Q: The target is an HTH merR-type domain-containing protein from Alphaproteobacteria, possibly just one domain of it, and the binder is a 91-residue minibinder.

Target sequence: MARSRIIYTLKEVAEMIGENLELIEEVTANSDNISEGELLYVRDGSEYGTKGLTENGVDELQNLLADIRTWDGGIRQFLVDEQCDPDVVERVMADEMKRGL

Starting binder: SLNLPPEEREVLEKILHIIEKIRDAIRSLLEFLAKYGVPDAGGNLPGGYSPEEEAEILRVIAQYKRHIRFYVRKLISLIRKLIELIRERLQ

Here is the predicted structure of the unmutated complex.
């Protein structure tokens, strides 16, 4: 126990790094997208627990999103490849365009 | 088409999908290399490009490599998951 770790909820992460919450939820829904031990569940009485990221997990998420935006088709194609609900894809992309303006 | 439990079938289908993404990304990289040249071991392109052109070509190649590496890591993780599911079932 050399030091305590800070774990951020996805809602807090979205606010901290200025990203769409549904985007972060979809990216972290597949645990393979973030290193083991950096995406965690907090047992808080909710049905499935509350998902959270370590500081390193937040950095990985930011780097991944930056990379995805350089890939062919960007965020949209990544979400399609992750088999994301089409309605969620369109909501995320609408928010992405609003922010990019 | 295989007689696998639903969980194993779902992982296998994801594996097949990721293999297609890797193939497509590699094909795109190979087409790019055929057009612009293949960097040598030191990371240098064949001559004939301005410094700005060479930098941009190398940047695009790096983007393809990161993209492919991402899906390869996902593939390895999915294969390990499939093996784990099979081992648990055969216990």
């Amino acid at each position: 126990m050399a030091r305590s770790r800070i774990i951020y909820t996805l809602k807090e992460v979205a606010e901290m790094i200025g990203e769409n919450l549904e985007l972060i939820e979809e990216v972290t829904a597949n645990s393979d997208n973030i290193s083991e031990g950096e995406l965690l569940y907090v047992r808080d009485g909710s049905e499935y627990g509350t998902k959270g990221l370590t500081e390193n997990g937040v950095d990985e998420l930011q780097n991944l999103l930056a990379d995805i935006r350089t890939w062919d088709g960007g965020i949209r194609q990544f979400l399609v490849d992750e088999q994301c609900d089409p309605d969620v894809v369109e909501r995320v992309m609408a928010d992405e365009m609003k922010r990019g303006l | 088409s295989l007689n696998l439990p639903p969980e194993e079938r779902e992982v296998l289908e994801k594996i097949l999908h990721i293999i297609e993404k890797i193939r497509d990304a590699i094909r795109s990289l190979l087409e790019f290399l055929a057009k612009y040249g293949v960097p040598d071991a030191g990371g240098n392109l064949p001559g004939g490009y301005s410094p700005e052109e060479e930098a941009e070509i190398l940047r695009v190649i790096a983007q393809y490599k990161r993209h492919i590496r991402f899906y390869v890591r996902k593939l390895i993780s999915l294969i390990r998951k499939l093996i784990e599911l099979i081992r648990e079932r055969l216990q």

What is the site like?

A: It is largely helical, combining the target's hydrophobic Leu64, Trp71 and Phe78 with polar Asn33 and Thr70 and acidic Asp32, Asp67, Asp72, Asp81 and Glu82. The binder meets it mainly through its second helix. All structures and binding outcomes here are computed, not measured. Each trial is compared with the baseline, the best design up to that point.

Q: What happens with serine in place of the binder's Phe70?

A: It is predicted to diminish binding. Phe70, on the second helix, rests against the target's Asn33, Leu64, Trp71 and Phe78. Serine probably cannot cover that mostly hydrophobic patch, and the variant has no reliable modelled placement.

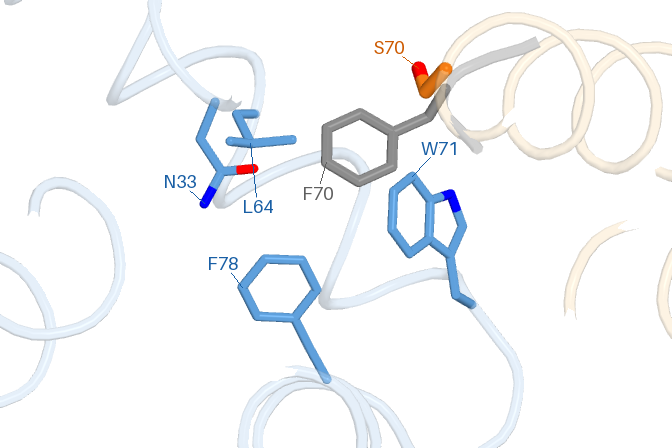
Serine (orange) in place of Phe70 (gray), overlaid on the baseline pose, with target Asn33, Leu64, Trp71 and Phe78 in blue. Only one of the repeated predictions is pictured each time, with dashes for its possible hydrogen bonds; the discussion ignores those that don't recur across predictions.

Q: And glutamate in place of Lys21, on the first helix?

A: This is expected to reduce affinity. Lys21 forms a salt bridge with the target's Asp81. The variant's pose is uncertain, but glutamate would plausibly repel that aspartate.

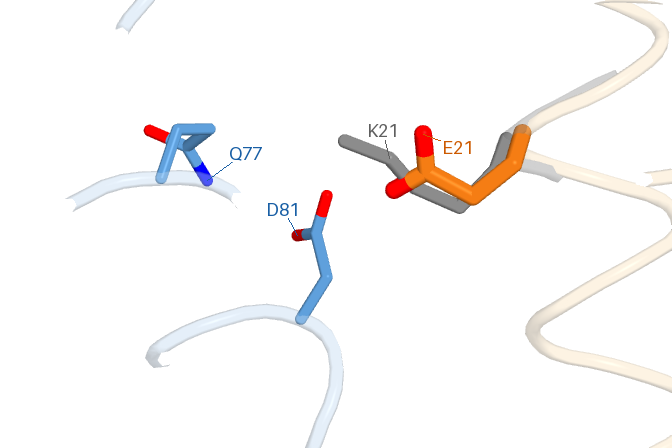
Glutamate in place of Lys21, overlaid on the baseline pose near target Gln77 and Asp81.

Q: What about valine in place of His67 with arginine in place of Tyr71?

A: Together they are predicted to diminish binding. In the baseline's second helix, His67 lies against the target's Trp71, and Tyr71 hydrogen-bonds to its Asp81. No dependable pose emerges, and neither change can be blamed alone.

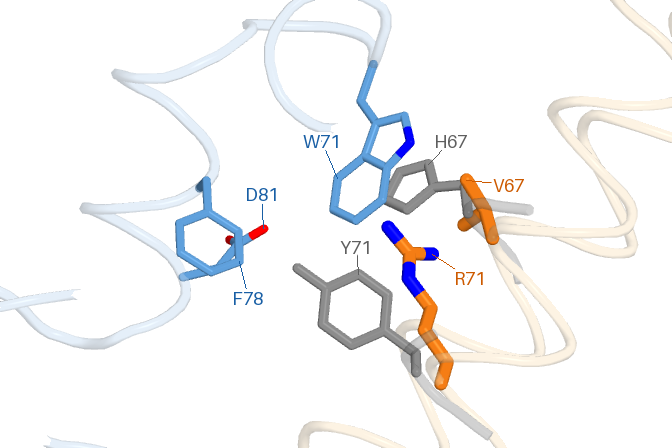
Valine in place of His67 and arginine in place of Tyr71, overlaid on the baseline pose with target Trp71, Phe78 and Asp81.

Q: How does asparagine in place of Phe70 fare alongside alanine in place of Lys74?

A: Reduced affinity is expected. Besides Phe70's ring, the pair removes the lysine that hydrogen-bonds to the target's Asn33 and forms a salt bridge with its Glu82. Either loss could matter, and the variant's placement is unresolved.

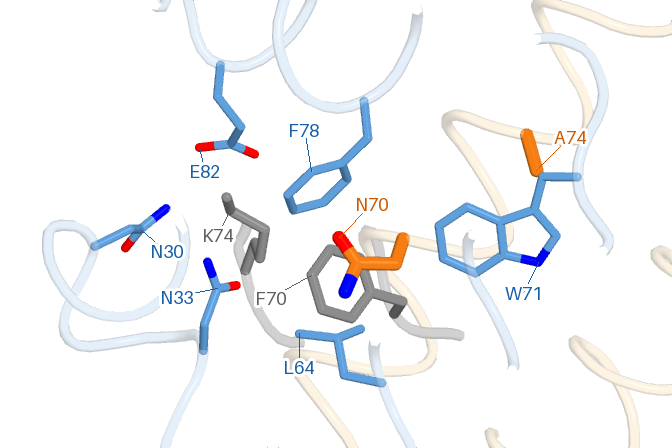
Asparagine in place of Phe70 and alanine in place of Lys74, with target Asn33, Leu64, Trp71, Phe78 and Glu82.

Q: What does asparagine in place of Tyr71 do?

A: The change is predicted to diminish binding. Asparagine may be too short to reproduce tyrosine's hydrogen bond to the target's Asp81, though there is no trustworthy pose to check.

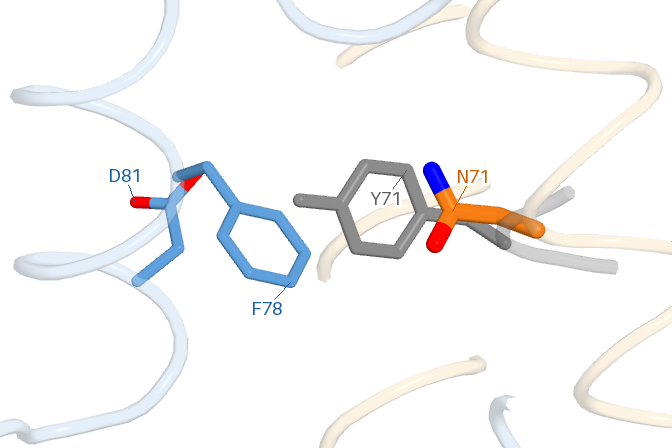
Asparagine in place of Tyr71, with target Phe78 and Asp81.

Q: And leucine in place of Lys74?

A: That is expected to reduce affinity, so the starting design remains the baseline. Leucine can supply neither the hydrogen bond to the target's Asn33 nor the salt bridge to its Glu82. The pose is unclear, but this spot seems to need a polar, probably positive, side chain.

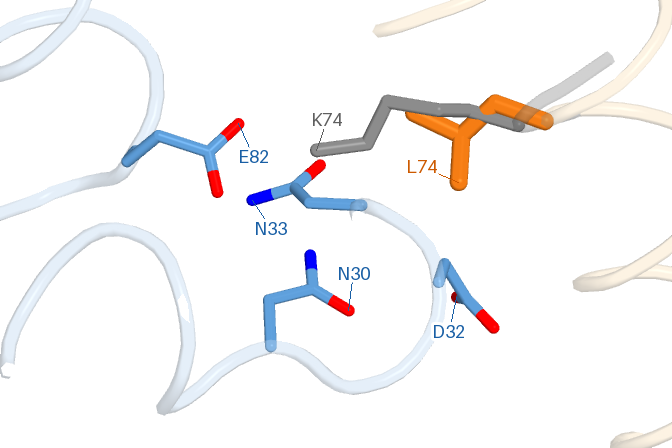
Leucine in place of Lys74, overlaid on the baseline pose with target Asn30, Asp32, Asn33 and Glu82.

Q: What about isoleucine in place of Lys21?

A: It is predicted to boost binding and joins the baseline. Isoleucine gives up the salt bridge but still nestles against the target's Asp81. Taken with the glutamate trial, this suggests that the position benefits from nonpolar packing and tolerates negative charge poorly.

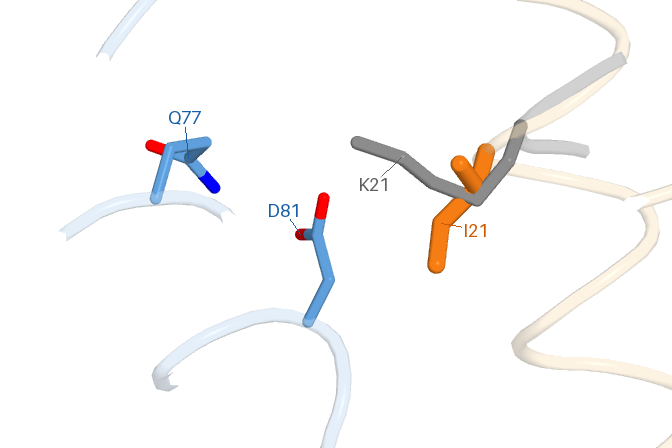
Isoleucine in place of Lys21, with target Gln77 and Asp81.

Q: How does glycine in place of Gln63, on the second helix, compare?

A: Enhanced affinity is expected, and the change is kept. Glutamine leans on the target's Thr70, whereas glycine only grazes Thr70 and Trp71. The binder's Ser28 and Tyr64 now reach the target's Asp72, and Tyr71 hydrogen-bonds to its Glu82, although Phe70 leaves its Asn33. Glycine usually destabilizes helices, but here removing the side chain may let neighbours fit better.

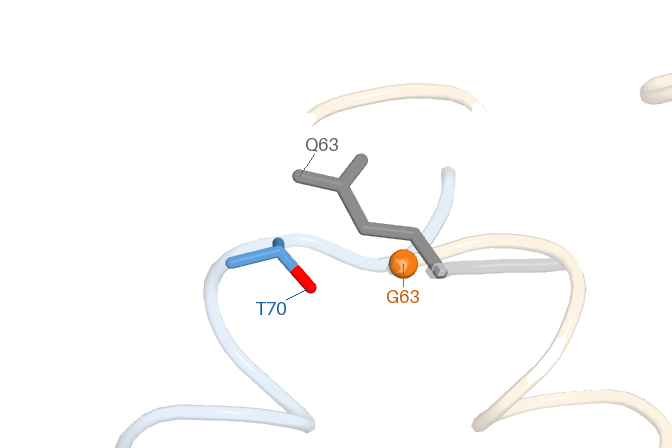
Glycine in place of Gln63, with target Thr70.

Q: What follows from phenylalanine in place of His67?

A: It is predicted to diminish binding sharply. Either ring sits against the target's Trp71, but the binder's His17 loses the target's Gln83, and Ser28 and Tyr64 lose its Asp72. Phe70 and Ser77 gain contacts with target Asn33 and Asp32, respectively. The larger, nonpolar ring may shift the binder unfavorably.

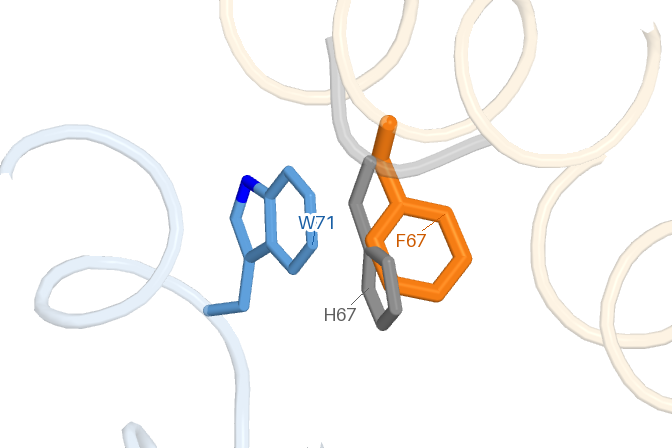
Phenylalanine in place of His67, with target Trp71.

Q: And lysine in place of both His67 and Ser77?

A: The pair is expected to enhance affinity, and both enter the baseline. Lys67 keeps the contact with the target's Trp71 and adds a salt bridge to its Asp81. Ser77 has no consistent partner by this stage, while Lys77 hydrogen-bonds to the backbone of target Asp32. The binder's Tyr71 also meets the target's Trp71, though Ser28 loses its hydrogen bond. Positive charge plausibly suits this acidic site, but the credit cannot be divided.

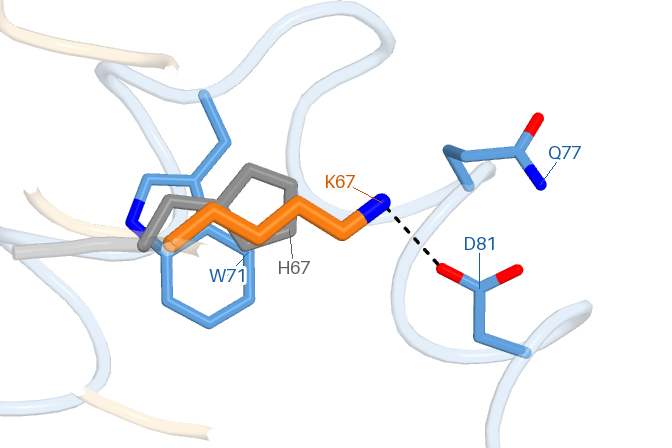
Lysine in place of His67, with target Trp71, Gln77 and Asp81.

Q: What about isoleucine in place of Arg66 plus arginine in place of Tyr71?

A: Greatly diminished binding is predicted. Ile66 touches the target's Asp67 and Trp71 but lacks Arg66's salt bridge to Asp67 and hydrogen bond to Thr70. Arg71 trades tyrosine's packing and hydrogen bond for salt bridges with target Asp81 and Glu82. Those bridges apparently do not offset the losses, whichever change is responsible.

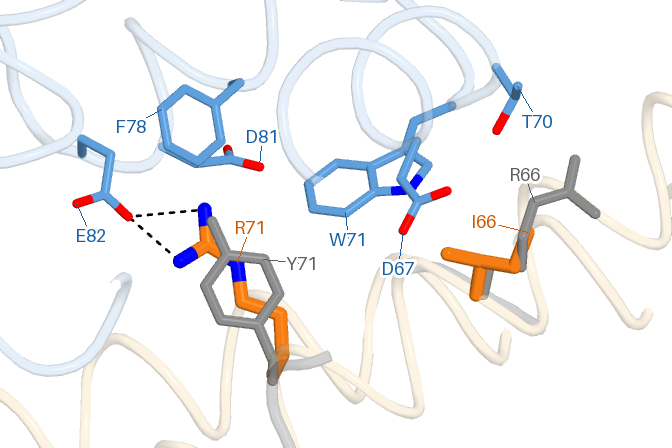
Isoleucine in place of Arg66 and arginine in place of Tyr71, with target Asp67, Thr70, Trp71, Asp81 and Glu82.

Q: And tyrosine in place of Arg66?

A: Predicted binding is about unchanged, so the baseline stands. Tyrosine merely brushes the target's Thr70 and Trp71, and Lys77 loses its backbone hydrogen bond. Arginine's salt bridge to target Asp67 goes too, suggesting that it contributes little overall.

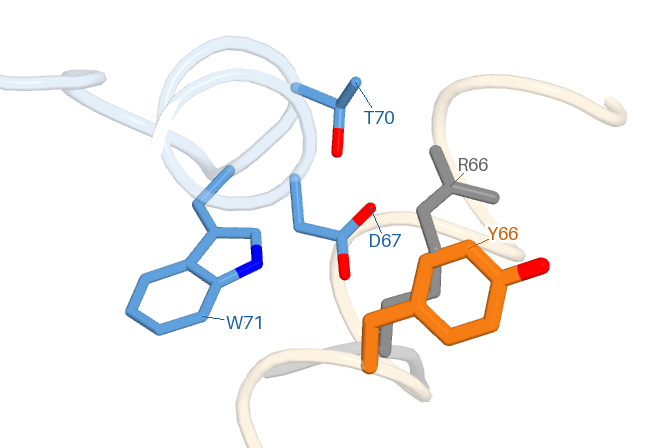
Tyrosine in place of Arg66, with target Asp67, Thr70 and Trp71.

Q: What does tyrosine in place of Gly63 do?

A: It is expected to reduce affinity substantially. The ring presses against the target's Trp71 and Asp72, but the binder's Tyr64 loses Asp72, and Tyr71 loses its hydrogen bond to target Glu82. Both contacts appear with glycine, so bulk here may disrupt that fit.

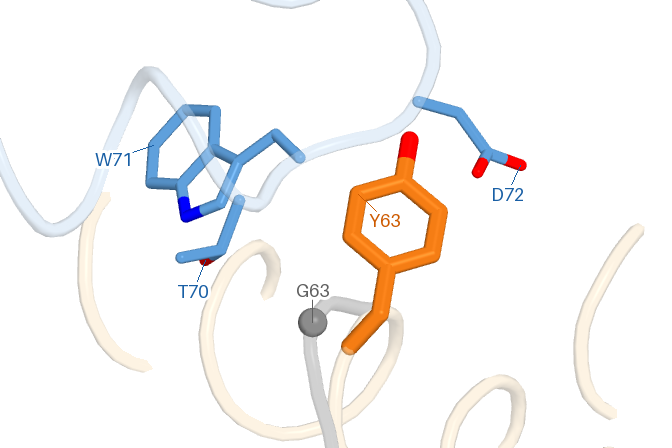
Tyrosine in place of Gly63, with target Thr70, Trp71 and Asp72.

Q: How about serine in place of Lys14 with asparagine in place of Gly63?

A: Expected affinity stays roughly level, and neither is kept. Position 14, on the first helix, has no lasting target contact either way. Asn63 touches the target's Thr70 and hydrogen-bonds to its backbone. That may balance the binder's lost links from Tyr64, Lys67 and Tyr71 to target Asp72, Asp81 and Glu82, respectively.

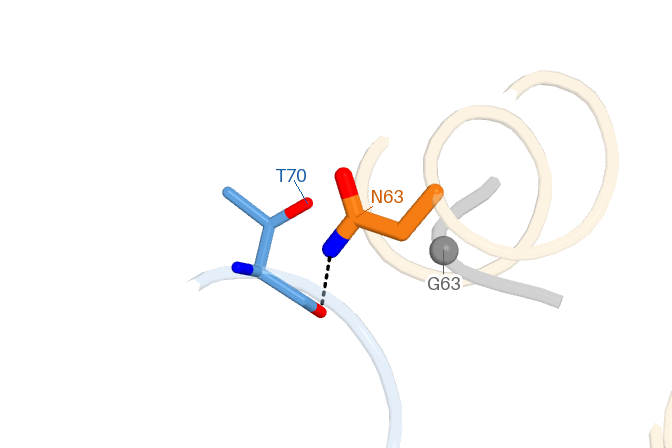
Asparagine in place of Gly63, with target Thr70.

Q: And arginine in place of Lys67?

A: This trial is predicted to diminish binding. Arginine retains the contact with the target's Trp71 and the salt bridge to its Asp81, and also reaches its Gln77. The binder's Tyr71 gains contacts with Asp81 as well. The contacts do not explain the decline.

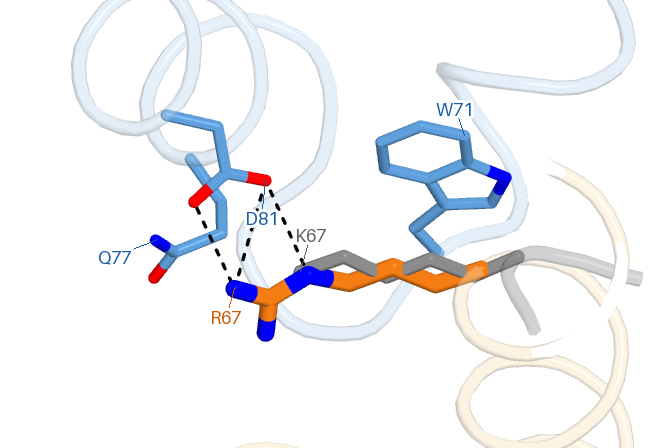
Arginine in place of Lys67, with target Trp71, Gln77 and Asp81.

Q: What happens with serine in place of Arg66?

A: A boost in binding is predicted, and serine joins the baseline. It exchanges arginine's contacts with the target's Asp67 and Thr70 for a hydrogen bond to its Trp71. A short polar side chain may fit beside that tryptophan more easily than arginine or tyrosine does.

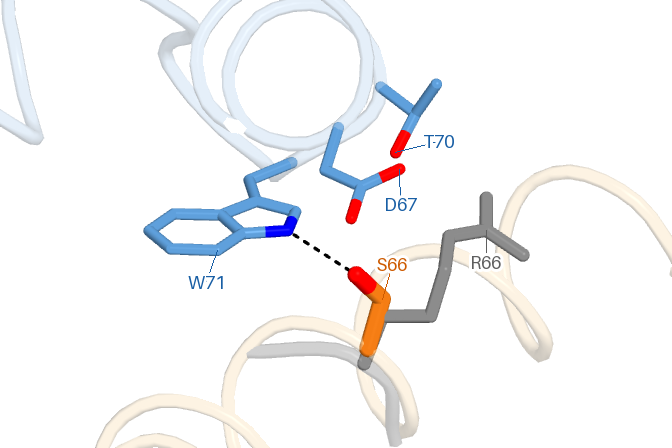
Serine in place of Arg66, with target Asp67, Thr70 and Trp71.

Q: And arginine in place of Lys77?

A: Little difference in affinity is expected, so lysine stays. In this baseline, Lys77 only skims the target's Asp32 and Ile34. Arginine hydrogen-bonds to the Asp32 backbone, apparently with little net benefit.

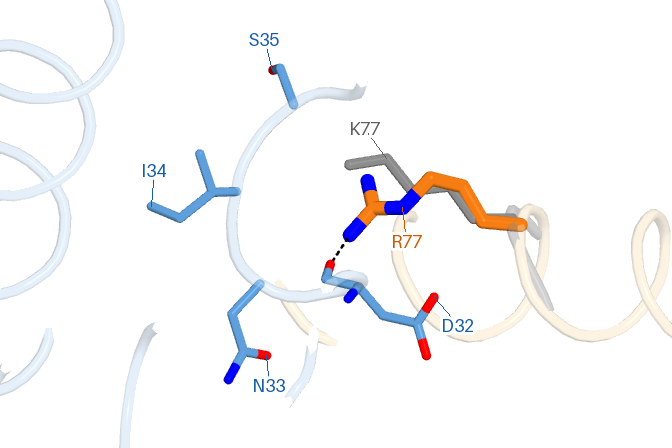
Arginine in place of Lys77, with target Asp32, Asn33, Ile34 and Ser35.

Q: Which design ranks highest overall?

A: The one carrying Ile21, Gly63, Ser66, Lys67 and Lys77. Together these changes are predicted to boost binding greatly over the start, with a confidently modelled interface.

Its sequence: SLNLPPEEREVLEKILHIIEIIRDAIRSLLEFLAKYGVPDAGGNLPGGYSPEEEAEILRVIAGYKSKIRFYVRKLIKLIRKLIELIRERLQ

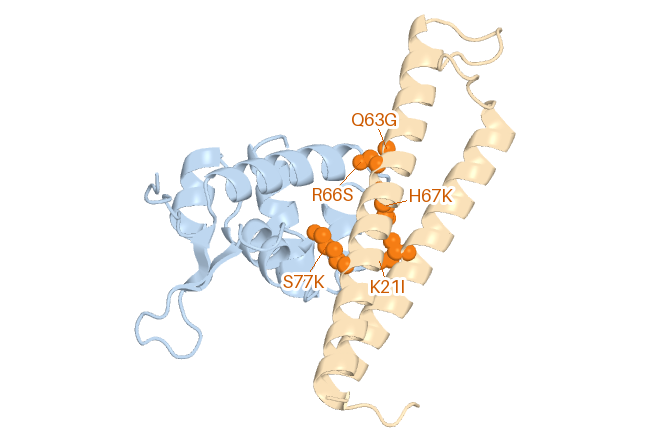
The whole final complex, with the target pale blue, the binder pale orange and side chains that differ from the start as orange spheres.

Q: So what does this target want from a binder?

A: The predictions favor a helix that surrounds the target's Trp71 and pairs with nearby acids. They favor an aromatic Phe70 against target Asn33, Leu64 and Trp71, and a Tyr71 whose ring meets that tryptophan while it hydrogen-bonds to target Glu82. Lysines suit binder positions 67 and 74, forming salt bridges with target Asp81 and Glu82, although Lys67's advantage over histidine is seen only alongside Lys77.

Around that core, they favor little bulk at binder position 63, a small hydrogen-bonding residue at 66 and nonpolar isoleucine at 21. The binder's His17, Tyr64 and Leu78 add contacts with target Gln83, Asp72 and Asp32, respectively, but no trial varies them.

They disfavor glutamate at 21, tyrosine at 63, phenylalanine or arginine at 67, and losing the rings at 70 and 71 or the lysine at 74. Salt bridges alone are a poor guide, since giving one up at 21 or 66 can enhance predicted affinity.